The target is a tetratricopeptide repeat protein from Burkholderiaceae: MNEPEDMMREQRIEAISSILHALGDDNLDQAHAQIDNLIELTGLSPDHPDILVFRVLLYIQRGQAIDALHYLNELDEQHCPDLRVMCMYFLGDPFWEGLATELAENDPRPHVRESMALLLNRQPDLAMSGMSGALA

The starting design is an 82-residue minibinder: MKTLKEKLEEAFDKFIKKLAEKEKDYEQLIVDEHDEEFGDVEPTEAEIQFFVGLGNLLIRLRGRSPSFLKAVAHMVIYIFAQ

The two are predicted to dock like this:
């Protein structure tokens, strides 16, 4: 278990878990520090979708979901459309459902389709079939 | 044979449903769901810490709809499973 790739995966998982524990404990300074640690460890941009999920969760937990949405709106519209819809849903923006439906049916990324299907209270595998939102 | 990702998704789907029913002792609920899905497999320390961490986050978010919690869990599990 000392191969470089195995160590990097272990360290990544530990960093992710540390972020989650900090958020669960409402230790927001520690959550911020552990997100920075994950960025340094992975070499990913702070705007990479896998980082941005945690940054948006931190914004939400600080009561700053509107600030997260404004941030996401400054990025390319197709960059993290699922996170943008999550913020809209959280804030009660009435257009969230239409955007979630379009993503669940048409986004080329399976994990985006699946998360949007769950937000719409649908079975994730239905997004792969091209079914309309008949169950919603 | 279910992948780790699939086991996590199923475990948290059940957890979120029980959380929405306002079950008591949410920490024991996390342990019970872990044991149910993983009872025949010895988990790694990293898997345990991830499971507990995500469970605690969902408990903190429990005032939100189950659909929102499921989407959060799915996004986080996707990142973990890569």
């Amino acid at each position: 278990m000392n191969e470089p790739e195995d160590m990097m995966r272990e360290q990544r998982i530990e960093a992710i878990s540390s972020i989650l524990h900090a958020l669960g404990d409402d230790n927001l300074d520690q959550a911020h520090a552990q997100i920075d640690n994950l960025i340094e460890l992975t070499g990913l941009s702070p705007d990479h979708p896998d980082i941005l999920v945690f940054r948006v969760l931190l914004y939400i937990q600080r009561g700053q979901a509107i600030d997260a949405l404004h941030y996401l709106n400054e990025l390319d519209e197709q960059h993290c459309p699922d996170l943008r819809v999550m913020c809209m849903y959280f804030l009660g923006d009435p257009f969230w459902e239409g955007l979630a439906t379009e993503l669940a049916e048409n986004d080329p990324r399976p994990h985006v389709r699946e998360s949007m299907a769950l937000l719409l209270n649908r079975q994730p595998d239905l997004a792969m079939s091209g079914m309309s939102g008949a169950l919603a | 044979m279910k992948t780790l990702k699939e086991k996590l998704e199923e475990a948290f789907d059940k957890f979120i449903k029980k959380l929405a029913e306002k079950e008591k002792d949410y920490e024991q609920l996390i342990v019970d769901e872990h044991d149910e899905e993983f009872g025949d497999v010895e988990p790694t320390e990293a898997e345990i810490q991830f499971f507990v961490g995500l469970g605690n986050l969902l408990i903190r978010l429990r005032g939100r709809s189950p659909s929102f919690l499921k989407a959060v869990a799915h996004m986080v599990i996707y990142i973990f499973a890569q």

The site is mostly helical, with nonpolar target residues such as Leu20, Phe54, Met86 and Leu119 alongside polar ones such as Arg12, His21 and Glu114. The binder meets it mainly with helices 3 and 4. All structures and effects on binding described here come from computation, not experiment. Each mutant is built on and compared with the baseline, the best design so far.

The first mutant combines K5Y, F68L, K70Q and V76E, and is a far poorer predicted binder. It cannot be placed reliably on the target, so its contacts are unknown. In the baseline, binder Lys5 pairs with target Glu114, while binder Phe68, Lys70 and Val76 lie against nonpolar side chains. Burying a charge at position 76 is one plausible cause.

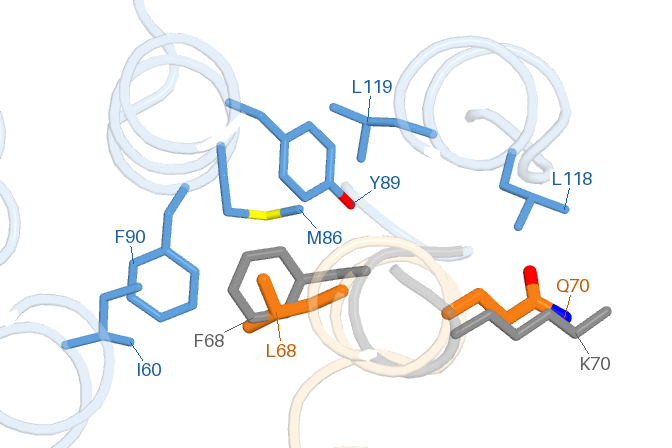
F68L and K70Q are shown with old side chains in gray, new ones in orange, and target residues including Met86, Tyr89, Phe90 and Leu118 in blue. Throughout, dashed lines are the polar contacts of just the one model drawn; only those that persist from model to model count as bonds in the text.

M75I with A81L comes out level in the prediction and is not kept. In helix 4, Ile75 retains target Met86 and Ser115 but trades Asp82 and Leu83 for Val53, perhaps an even exchange. Binder position 81 has no lasting contact with either side chain.

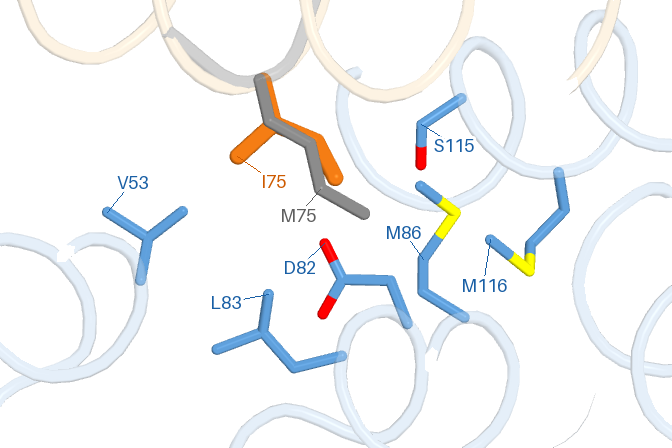
M75I is shown with target Val53, Asp82, Leu83, Met86 and Ser115.

A71R and Y78L, both in helix 4, are together predicted to be harmful. Arg71 keeps alanine's contacts with target Met86 and Leu119, adds Met116 and hydrogen-bonds to the Asp82 backbone, while binder Leu78 still meets target His111. However, binder Phe68 and Lys70 lose packing, suggesting that the long arginine disturbs its neighbors.

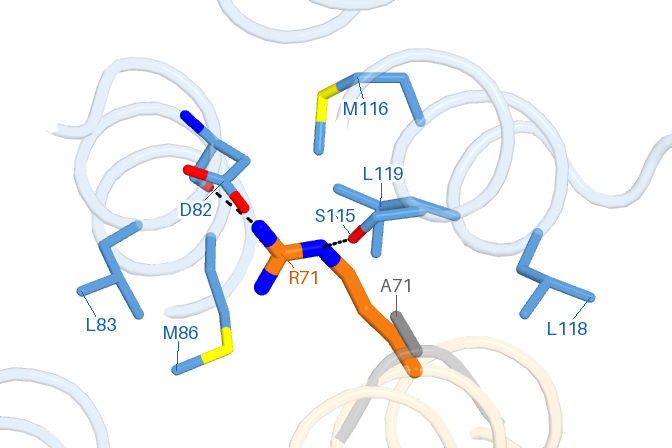
A71R is shown with target Asp82, Met86, Met116 and Leu119.

K22G with R64Q comes out far ahead in the prediction and becomes the baseline. Both changes lie in binder loops: position 22 has no stable target contact, and Gln64 rests on target Phe90 as arginine did. The contacts do not explain the gain. Shedding positive charge or allowing a different loop shape might contribute.

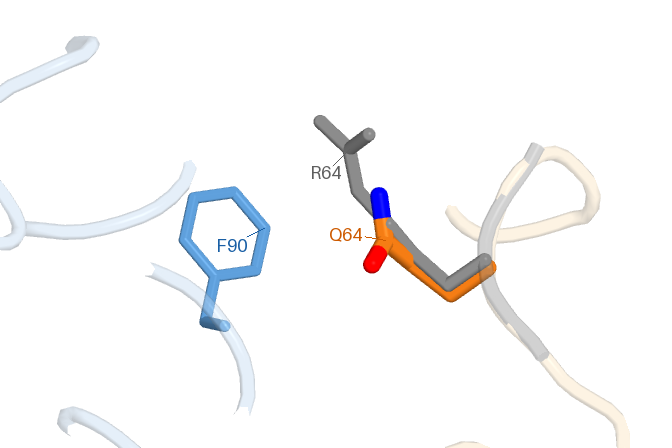
R64Q is shown beside target Phe90.

The mutant carrying P43L, N56K and V72I is a better predicted binder and is carried forward. In helix 3, Asn56 only grazed the target, whereas Lys56 hydrogen-bonds to target His21 and forms a salt bridge with Asp25. In helix 4, the larger Ile72 keeps target Leu57 and adds Met86. Binder Leu43 makes no lasting contact. Both the charge pair and the fuller packing may help, but their effects cannot be separated.

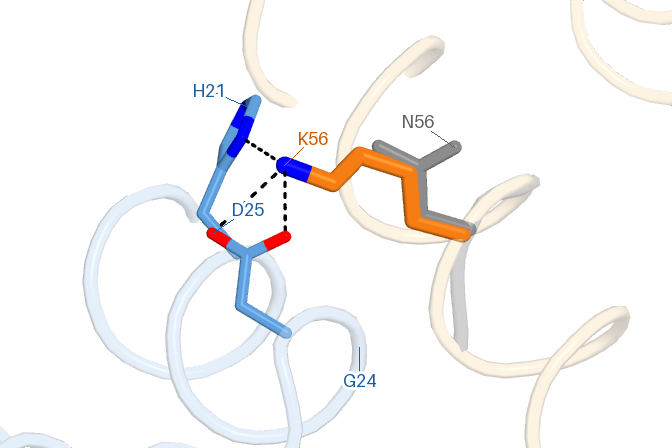
N56K is shown with target His21, Gly24 and Asp25.

For E47D, L57Q and S67G, the predicted effect is negative. Binder Asp47 preserves a salt bridge to target Arg9, but binder Gln57 puts a polar amide against target Leu20 and Leu23. In helix 4, Gly67 gives up serine's packing and its hydrogen bond to the target Leu119 backbone. Either the polarity mismatch or the missing side chain could be responsible.

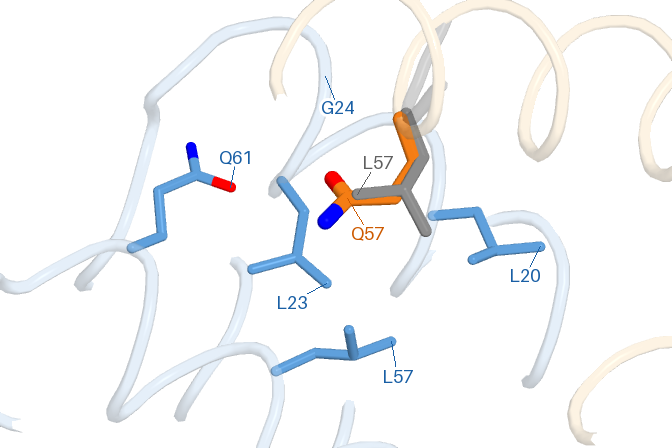
L57Q is shown with target Leu20, Leu23 and Gly24.

F68Y, I72V and Q82L are predicted to be harmless together, though they bring no gain and are dropped. Binder Tyr68 adds a hydrogen bond to the target Met86 backbone, while binder Val72 withdraws from target Leu57 and Met86, so the two may cancel. The binder's terminal residue remains only marginally in contact.

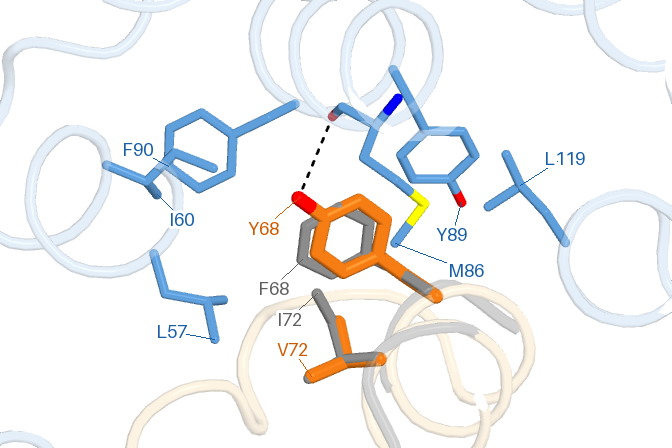
F68Y and I72V are shown with target Leu57, Met86, Tyr89 and Phe90.

F50M with L57I is inferior by the score. In helix 3, Phe50 lay against target Ile16 and Leu20 and made a backbone hydrogen bond with Ser17; methionine retains only Leu20. Binder Ile57 keeps target Leu23 and adds Leu20. Losing the broad aromatic ring seems the likelier cause, although the changes are not tested apart.

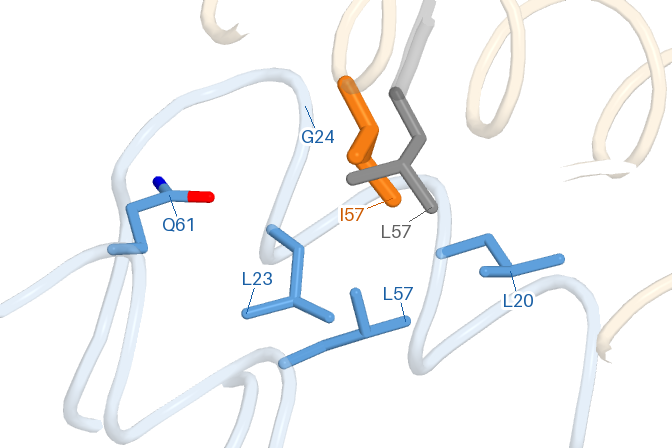
L57I is shown with target Leu20, Leu23 and Gln61.

The combination of D13S, F15I, G55S and I79V is superior by the score and becomes the baseline. Only position 79, in helix 4, steadily touches the target, where valine keeps Arg12, Asp50 and Phe54 but loses Val53. Elsewhere, binder Leu54 now meets target Leu20. The contacts offer no clear explanation, and the benefit may be indirect.

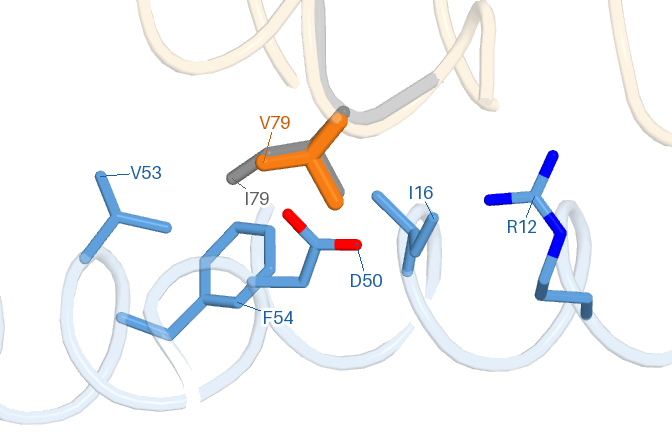
I79V is shown with target Arg12, Asp50, Val53 and Phe54.

Q49D with A71G leaves the prediction essentially unchanged, and the baseline stands. Binder Asp49 keeps only the backbone hydrogen bond to target His21 and approaches the similarly charged Glu14. Binder Gly71 loses alanine's packing on target Met86 and Leu119. Both look unfavorable, yet the pair is tolerated, perhaps helped by a new backbone hydrogen bond between binder Gly53 and target His21.

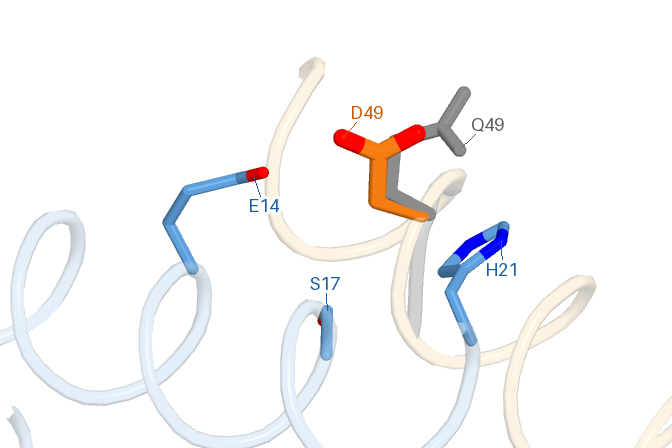
Q49D is shown with target Glu14, Ser17 and His21.

A mutant with T44R, F50Y, G53H and S67N comes out behind in the prediction. Binder Arg44 forms a salt bridge with target Glu10, and binder Tyr50 keeps phenylalanine's contacts, but Asn67 loses serine's hydrogen bond to target Tyr89. Binder His53 presses on target Leu20 and His21, while binder Gln49 loses its hydrogen bonding to that histidine. Bulk in place of glycine may crowd helix 3.

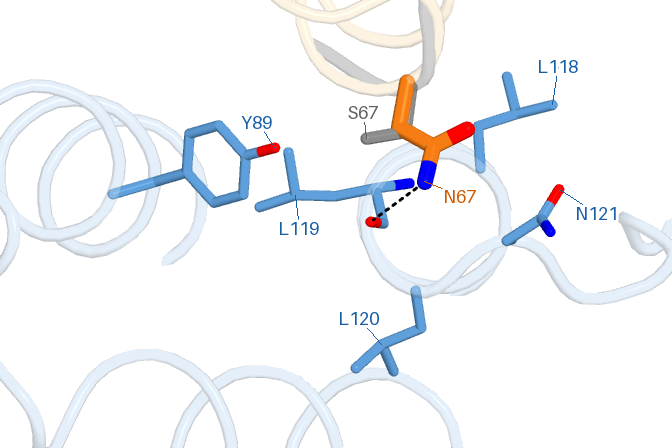
S67N is shown with target Tyr89, Leu119 and Asn121.

The predicted effect of R60Q, Q64E and F80L is neutral, and they are not adopted. Binder Gln60 stays against target Asp26 and replaces a hydrogen bond to Gly24 with packing. Binder Glu64 and Leu80 keep their predecessors' contacts, suggesting some latitude in side chain at these positions.

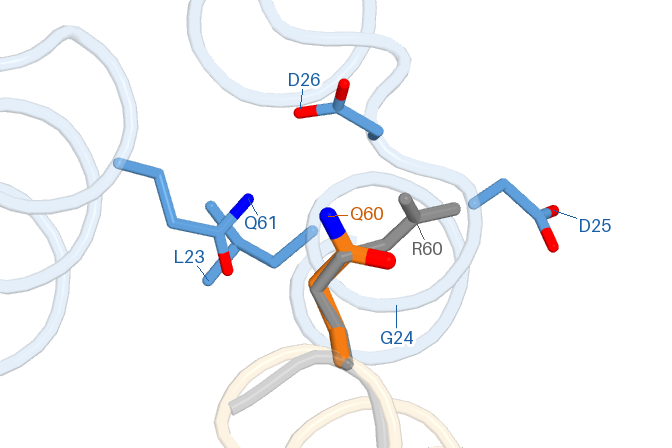
R60Q is shown with target Gly24, Asp25 and Asp26.

V41E with V79I scores about the same as the baseline, which stays. Binder Glu41, in a loop, finds no steady partner, and Ile79 regains target Val53. This reversal suggests that shortening residue 79 was not the main source of the earlier gain.

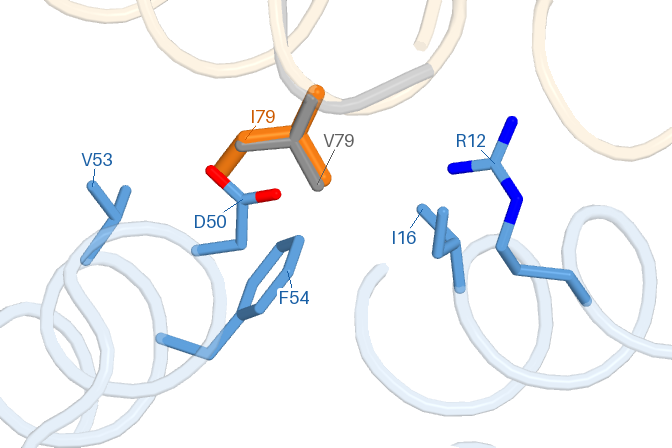
V79I is shown with target Asp50, Val53 and Phe54.

Q64Y with Y78E is neither a better nor a poorer predicted binder, and is set aside. Binder Tyr64 lies on target Phe90, like every residue tried there. Binder Glu78 still touches target His111 but loses the hydrogen bond and sits near the negative Glu114, at no evident net cost.

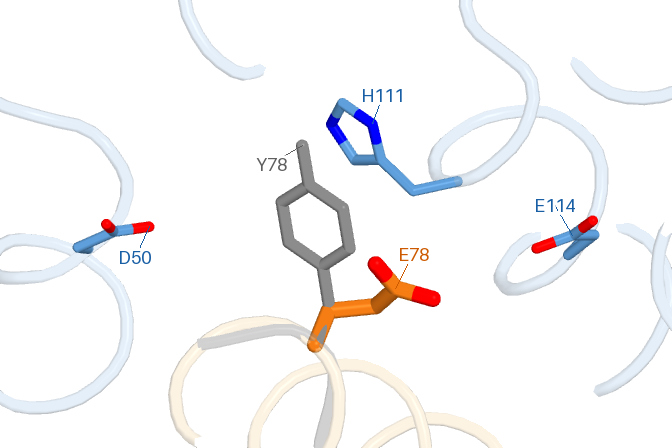
Y78E is shown with target Asp50, His111 and Glu114.

A46S, S67A and A71V come out even in the prediction and are not retained. Binder Ser46 adds a hydrogen bond to target Glu10, and binder Val71 extends its packing to target Ser115 and Leu118. These gains may offset the hydrogen bonds to target Tyr89 and Leu119 that disappear with binder Ser67.

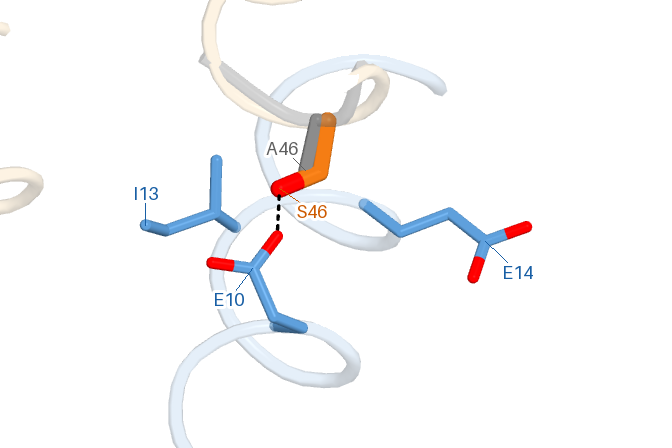
A46S is shown with target Glu10, Ile13 and Glu14.

L54E with K70S is predicted to be harmless but no improvement, so the baseline holds. Binder Glu54 only brushes target Leu20, where leucine packed, and binder Ser70 still reaches target Leu118. Neither original side chain appears essential.

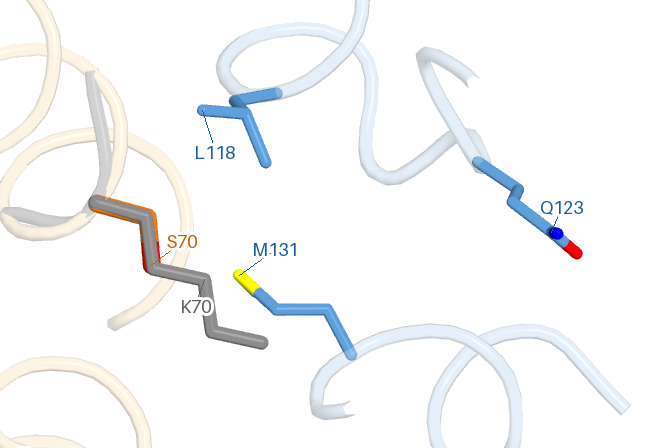
K70S is shown with target Leu118, Gln123 and Met131.

The best design overall carries D13S, F15I, K22G, P43L, G55S, N56K, R64Q, V72I and I79V. It is a far better predicted binder than the start, with a confidently modelled interface: MKTLKEKLEEAFSKIIKKLAEGEKDYEQLIVDEHDEEFGDVELTEAEIQFFVGLSKLLIRLRGQSPSFLKAIAHMVIYVFAQ

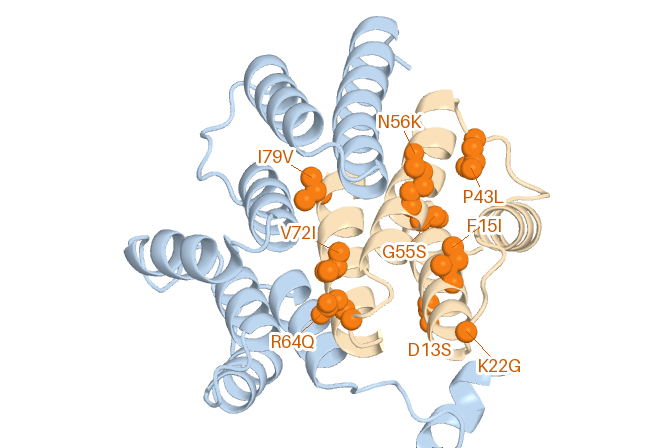
The final complex is shown with the target in pale blue, the binder in pale orange, and side chains that differ from the start as orange spheres.

Against this target, the predictions favor nonpolar packing bordered by polar contacts. On binder helix 3, that means Phe50 against target Ile16 and Leu20, a leucine at position 57 against target Leu23, and a lysine at 56 reaching target His21 and Asp25. On helix 4, it means an aromatic residue at 68 and nonpolar ones at 72 and 75 around target Met86, with aliphatic residues at 76 and 79 against target Phe54. The largest predicted gain comes with binder Gly22 and Gln64 together, so loops deserve attention even when they add no contacts.

Binder positions 54, 60, 70, 78 and 80 appear to tolerate substitution. The predictions argue against a charge at 76, arginine at 71, bulk at 53, a polar residue at 57 and loss of the ring at 50, though each warning is inferred from a mutant with more than one change.